Nanobody mutations against an anti-sigma factor antagonist

The target was an anti-sigma factor antagonist from Phycisphaerae, possibly a single domain of the protein.

Target sequence: MQNPAKGLRISSAVREGGPVVRVSGEVDLRTSPQMRDALLRVAGKTPKRLIVDLSDVSYMDSSGVGTLVEIKRLVERSGGRLVLVGLQPRVRSVFEVTQLDRFFDIAKDINDATHL

Starting nanobody, numbered sequentially along the chain: QVQLQESGGGSVQAGGSLRLSCVASGSISSFDAIDWYRQAPGKQRELVAGISSRGTLLYGDFVKGRFTISRDNAKNTVYLQMDSLKPEDTAVYYCAAELRGRGGIVPPYWGHGTQVTVSS

All structures and outcomes here were predicted by computation, and none was checked by experiment.

Step 1. V106F, in CDR3, came out behind the starting design, the initial baseline, in the prediction. Neither the binder's original Val106 nor the larger, aromatic Phe106 kept up any contact with the target, so the contacts did not explain the loss. The baseline stayed as it was.

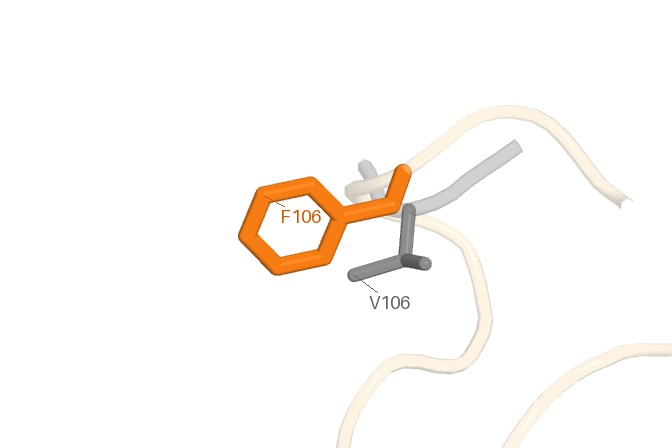
V106F, with no target residue near enough to draw; in the close-ups, old side chains are gray, new ones orange and target residues blue. Only one of the repeated predictions is pictured each time, with dashes for its possible hydrogen bonds; some don't hold up in repeat predictions, and the text doesn't count them.

Step 2. A33K in CDR1, with S52G and L57D in CDR2, was predicted to weaken binding greatly, and the variant could not be placed reliably on the target. In the baseline, the binder's Ala33 lay against target Arg41, Ser52 hydrogen-bonded to target Asp37, and Leu57 grazed target Ile10. Lysine may have been repelled by Arg41, and glycine had no hydroxyl to offer Asp37, but the three effects could not be separated.

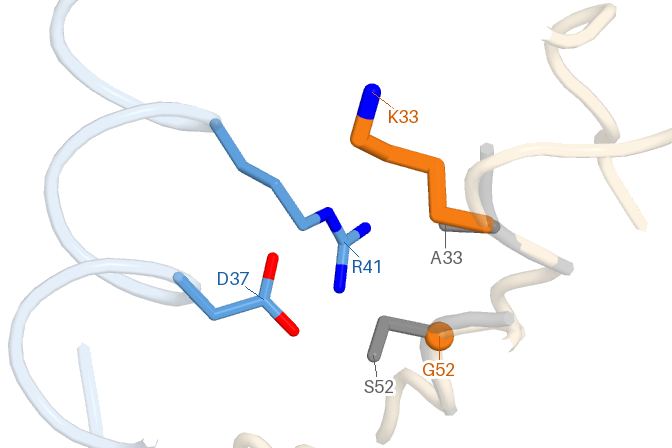
A33K and S52G near target Asp37 and Arg41, with the variant overlaid on the baseline pose.

Step 3. R54T, in CDR2, was expected to hurt badly. The binder's Arg54 had formed a salt bridge with Asp37 on a target helix, and with threonine the binding arrangement became uncertain. A short, neutral side chain has neither arginine's reach nor its charge, which probably mattered beside this acidic residue. Arg54 was kept.

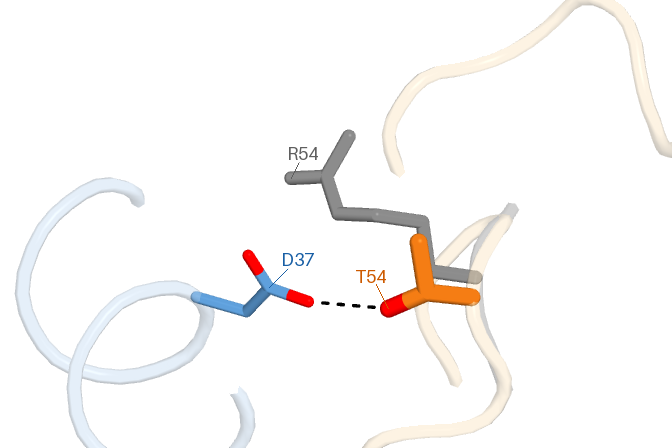
R54T beside target Asp37.

Step 4. A33F finished far behind in the prediction. Where the binder's Ala33 had touched target Arg41, Phe33 pressed against both Arg41 and Asp37, and the binder's framework Tyr37 gained a hydrogen bond to Arg41. More contact did not mean a better design. The ring may have crowded charged groups that other binder residues needed to reach, and alanine stayed.

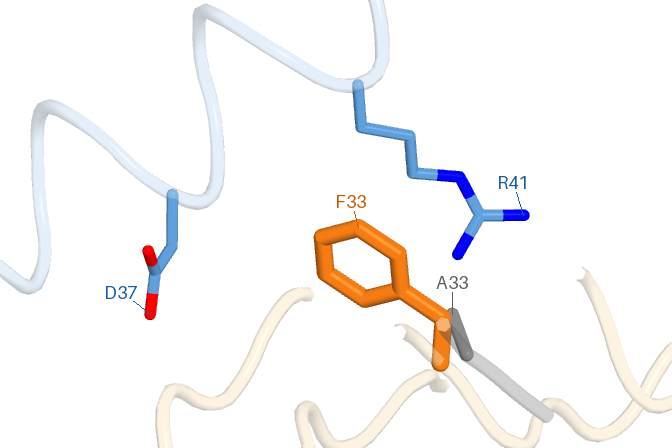
A33F next to target Asp37 and Arg41.

Step 5. Combining Y59S in CDR2 with R100H and G103L in CDR3 was predicted to weaken binding sharply. The binder's Ser59 preserved the backbone hydrogen bonds that Tyr59 had made with Ile10 and Ser12 on a target strand. Position 100 had no lasting contact either way, and Leu103 lost only glycine's faint touch on target Gly44 and Thr46. Such small differences did not account for so large a drop.

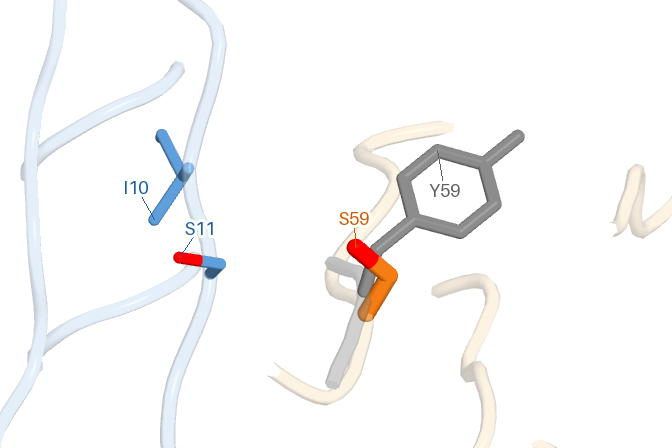
Y59S alongside target Ile10 and Ser11.

Step 6. With L58R, in CDR2, the prediction fell far behind the baseline and gave no dependable binding geometry. The binder's Leu58 had rested against Ile10 and Ser11 of the target strand. Arginine put a long, charged group at this partly nonpolar site, near target Arg41 and Lys45, so poor fit and repulsion were both plausible causes.

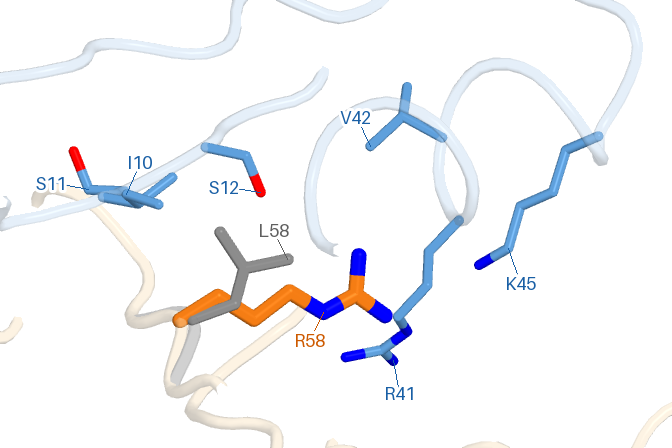
L58R overlaid on the baseline pose, with target Ile10, Ser11, Ser12, Arg41, Val42 and Lys45.

Step 7. E98I, in CDR3, was expected to hurt severely. The binder's Glu98 had made salt bridges with target Arg41 and Lys45, which sit a helical turn apart and can share one carboxylate. Isoleucine could neutralize neither, and no convincing complex emerged. That suggested this basic patch depended on an acidic partner, and Glu98 remained.

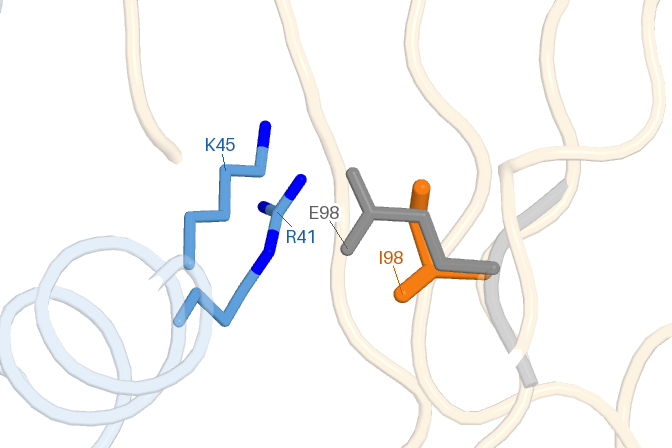
E98I near target Arg41 and Lys45, with the variant superimposed on the baseline pose.

Step 8. Y59M came out about level in the prediction. The binder's Met59 made the same backbone hydrogen bonds to target Ile10 and Ser12 as tyrosine. Because these used main-chain atoms, the aromatic ring was apparently dispensable, although that did not show that any side chain would do. With nothing gained, the baseline kept Tyr59.

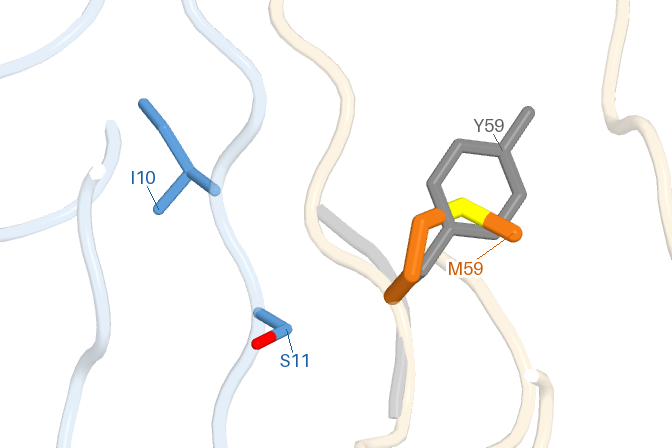
Y59M beside target Ile10 and Ser11.

Step 9. D35G in CDR1, G50P in CDR2 and G104D in CDR3 together were predicted to weaken binding heavily, leaving the nanobody's placement in doubt. The binder's Asp35 had formed a salt bridge with target Arg41, while Gly50 and Gly104 had brushed target Arg41 and Gly44, respectively. Losing the acid at 35 was one likely cause, but replacing either glycine, especially with rigid proline, could also have strained the backbone.

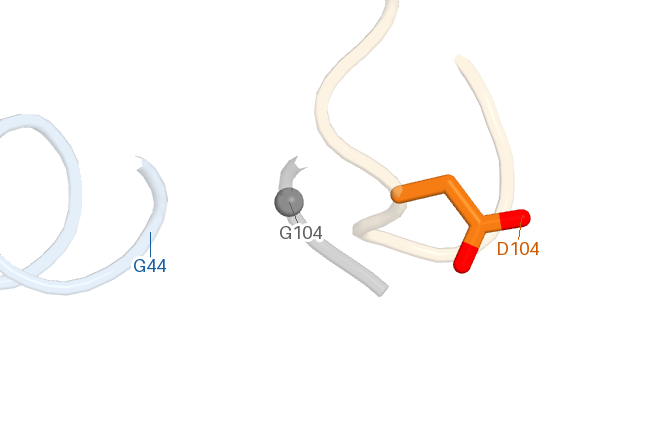
G104D near target Gly44, with the variant set onto the baseline pose.

Step 10. T56V, in CDR2, was expected to hurt a great deal, and the complex was no longer modelled with confidence. The binder's Thr56 had nestled against target Gln34 and Asp37 while hydrogen-bonding to Asp37. Valine has almost the same shape but carries a methyl in place of the hydroxyl, so the result pointed to that hydrogen bond as important.

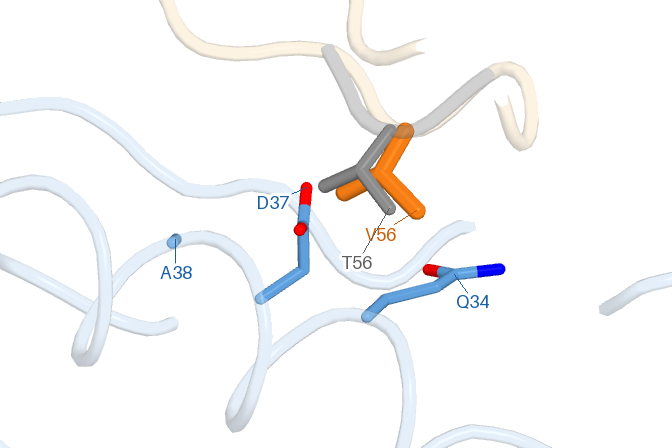
T56V among target Gln34, Asp37 and Ala38.

Step 11. L58I was predicted to strengthen binding. The binder's Ile58 sat against target Ile10 and Ser11, just as leucine had, so the contacts alone did not explain the gain. Isoleucine keeps the size and nonpolar character but branches closer to the backbone. That shape favors strand conformations and may have steadied the neighboring backbone pairing with the target. This variant became the baseline.

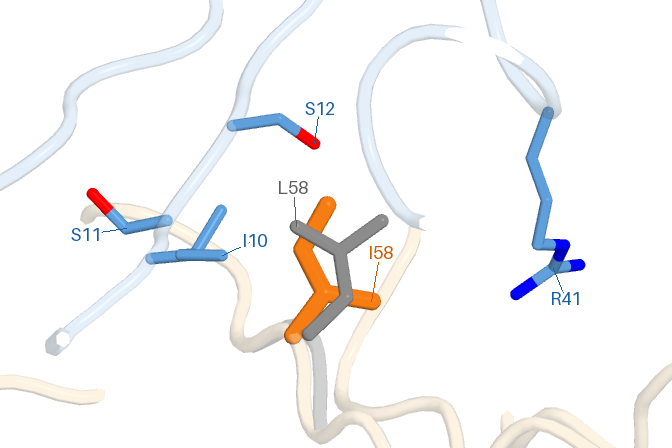
L58I with target Ile10, Ser11, Ser12 and Arg41.

Step 12. D35E, I58W and Y59F, made together, landed far behind the new baseline in the prediction, without a trustworthy docking arrangement. Previously, the binder's Asp35 had paired with target Arg41, Ile58 had contacted target Ile10 and Ser11, and Tyr59 had bonded to the target strand's backbone. Tryptophan may have been too bulky or glutamate too long. Phenylalanine seemed a less likely cause, since position 59 had tolerated methionine.

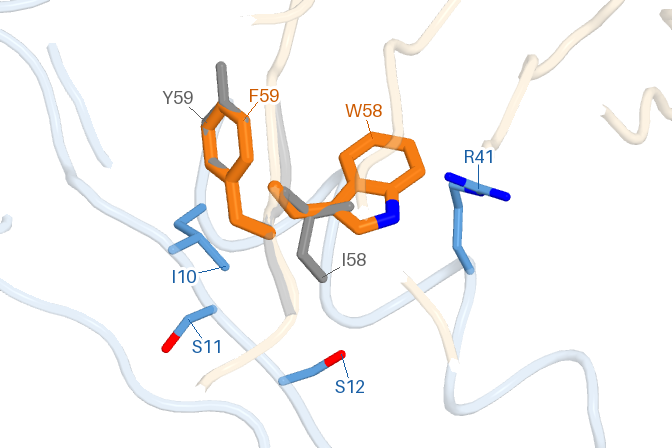
I58W and Y59F overlaid on the baseline pose, near target Ile10, Ser11, Ser12 and Arg41.

Step 13. The CDR2 mutations S52N, T56H and I58N were jointly expected to hurt badly, and how the variant would sit on the target was unclear. They removed the binder's Ser52 and Thr56 hydroxyls, both hydrogen-bonded to target Asp37, and made the side chain facing target Ile10 polar. Asparagine and histidine can donate hydrogen bonds too, but perhaps not with the required geometry. No single mutation could be blamed.

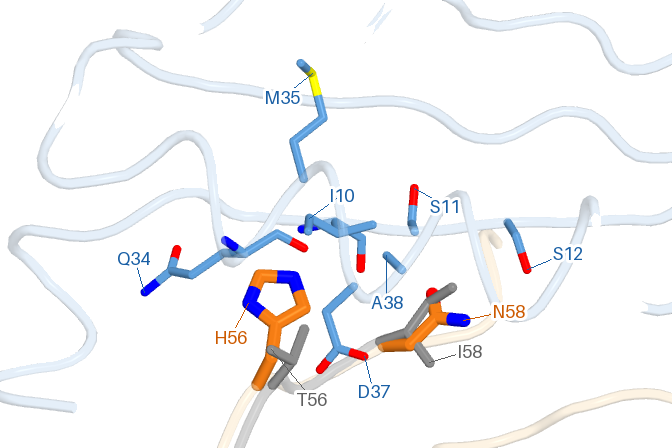
I58N and T56H on the baseline pose, with target Ile10, Ser11, Ser12, Gln34, Met35, Asp37 and Ala38.

Step 14. G103Q, P107V and P108D, all in CDR3, came out ahead in the prediction. None of the replaced residues had held a consistent target contact in the baseline. Now the binder's Asp108 formed a salt bridge with target Lys45 and Gln103 lightly touched target Leu74 and Arg77, while Val107 still had no regular partner. Elsewhere in the binder, Arg100 settled against target Leu40, Val106 made a backbone hydrogen bond with target Gly44, and Tyr37 recovered a hydrogen bond to Lys45 seen in the starting design. Removing the prolines may have let the loop lie along the helix while the new acid complemented its charge, though the credit belonged to the set. All three were carried forward.

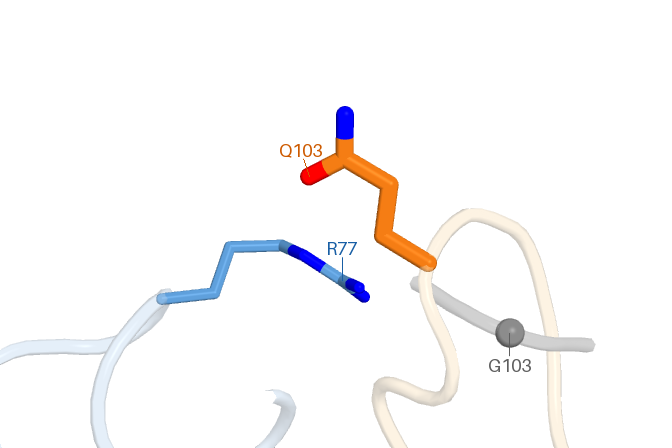
G103Q near target Arg77, with the previous binder overlaid on the new pose.

Step 15. F31L, in CDR1, was predicted to weaken binding markedly. Neither Phe31 nor Leu31 of the binder engaged the target consistently, yet the contact between binder Arg100 and target Leu40 disappeared. The aromatic ring may have supported the shape of CDR3 from within the nanobody, an indirect role that leucine could not fill. Phe31 was retained.

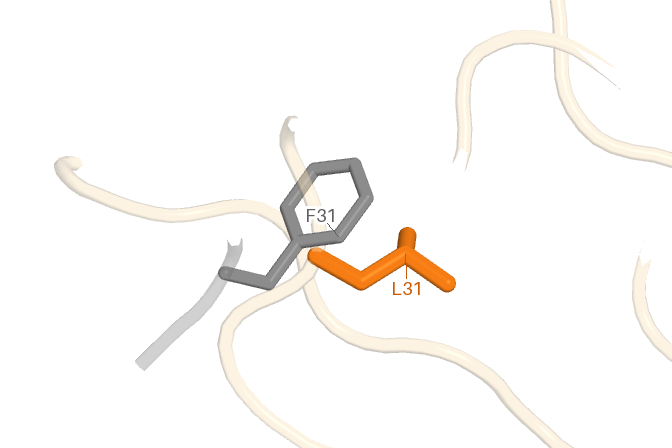
F31L, with no target residue close enough to be shown.

Step 16. L57E, Q103G and V106F as a group fell behind in the prediction. The binder's Glu57 skimmed target Ile10 as leucine had, and Gly103 gave up the light contact with target Leu74 and Arg77. Phe106 kept the backbone bond to target Gly44 but leaned on Arg41 and Gly44, where valine had covered Gly44 and Lys45. Binder Ile105 also gained contact with target Thr46. V106F had been unfavorable alone in step 1 and may have contributed again, but it was not isolated here.

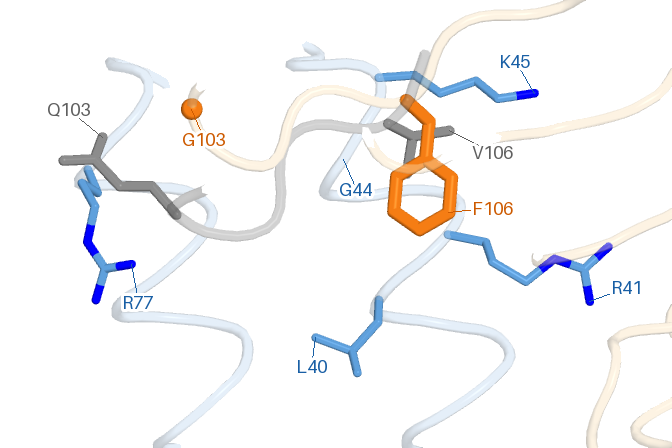
V106F and Q103G with target Leu40, Arg41, Gly44, Lys45 and Arg77.

Step 17. S53R, in CDR2, was expected to make essentially no difference. Neither serine nor arginine at this binder position held on to the target, although binder Glu98 picked up some packing against target Arg41. Position 53 probably had room for a long side chain without offering it a partner. The baseline was unchanged.

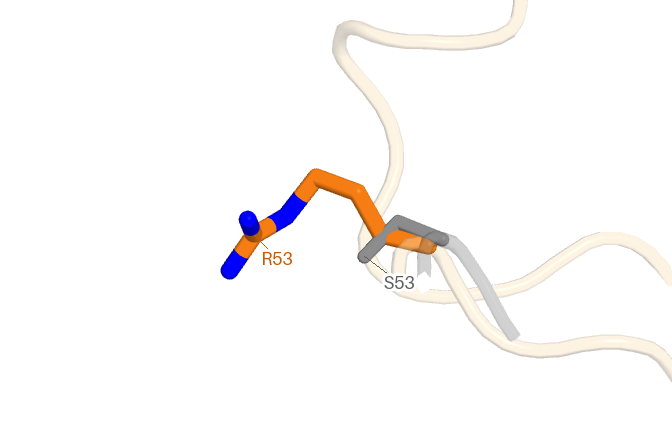
S53R, with no target residue within drawing range.

Step 18. For D35E, G50V and I58N together, the prediction was much weaker binding, with no well-defined complex. In the baseline, the binder's Asp35 paired with target Arg41, Gly50 just reached that same arginine, and Ile58 by now contacted target Ala38 as well as Ile10 and Ser11. Glutamate and valine could have crowded Arg41, while asparagine gave up nonpolar packing. D35E and I58N had each appeared in an earlier unfavorable combination, but neither was tried alone.

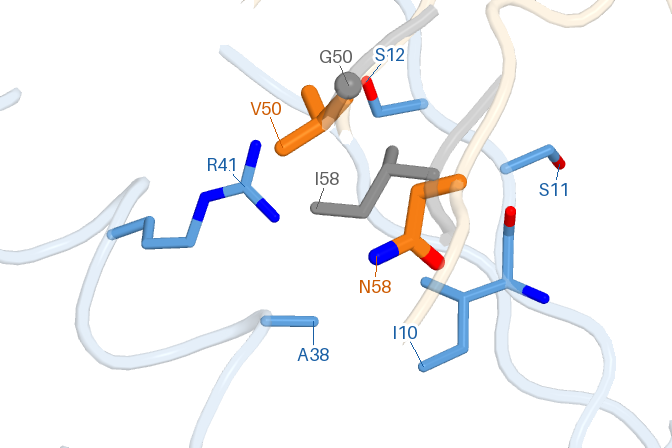
I58N and G50V superimposed on the baseline pose, with target Ile10, Ser11, Ser12, Ala38 and Arg41.

Step 19. D35Q came out far behind in the prediction. The salt bridge from the binder's Asp35 to target Arg41 gave way to glancing contacts with Arg41 and Lys45, and binder Ile58 lost touch with target Ala38. Glutamine is both neutral and longer, so charge, length or both could have mattered. A short acid seemed to suit this spot best, and Asp35 stayed.

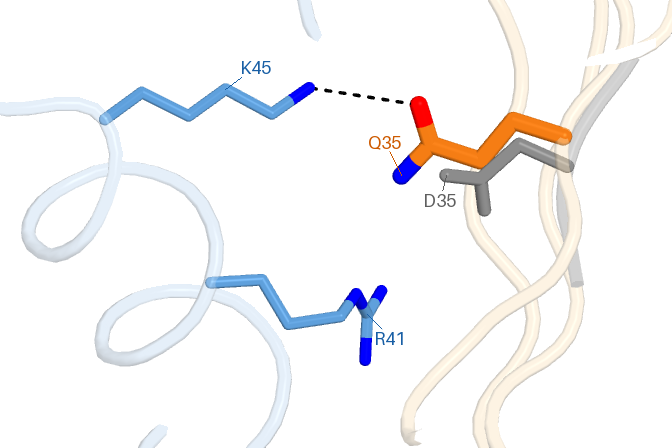
D35Q next to target Arg41 and Lys45.

The best design overall was the baseline from step 14, carrying L58I, G103Q, P107V and P108D. It came out far ahead of the start in the prediction, with a confidently modelled interface.

Final sequence: QVQLQESGGGSVQAGGSLRLSCVASGSISSFDAIDWYRQAPGKQRELVAGISSRGTLIYGDFVKGRFTISRDNAKNTVYLQMDSLKPEDTAVYYCAAELRGRQGIVVDYWGHGTQVTVSS

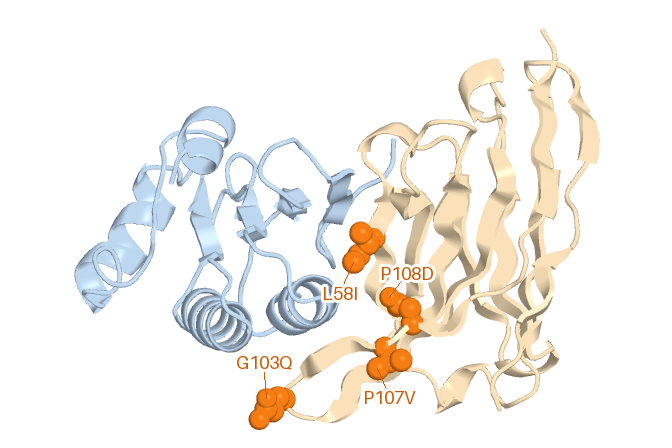
The whole final complex, with the target pale blue, the binder pale orange and the side chains that differ from the start as orange spheres.

On the target helix, the predictions favored acids facing Arg41 and Lys45: the binder's Asp35 and Glu98, joined by Asp108 as part of the CDR3 change. Small Ala33 left room beside Arg41, and Tyr37 hydrogen-bonded to Lys45. Target Asp37 was served by the hydroxyls of binder Ser52 and Thr56. Binder Arg54 was also preferred to threonine, although in the final model it lay near the like-charged target Arg36 and no longer bridged to Asp37, leaving its role uncertain.

Along the target strand from Ile10 to Ala13, the predictions favored backbone pairing through binder positions 59 and 61, with Asp61 also hydrogen-bonding to Ser11. Position 58 did best with a medium-sized nonpolar side chain, isoleucine ahead of leucine. CDR3 added contact through Arg100 at target Leu40 and Val106 at target Gly44 and Lys45, possibly supported by binder Phe31.

The changes to avoid in the binder, by these predictions, were neutralizing Asp35 or Glu98, removing the Thr56 hydroxyl, putting phenylalanine at 33 or 106, placing arginine at 58, and swapping Phe31 for leucine or Arg54 for threonine.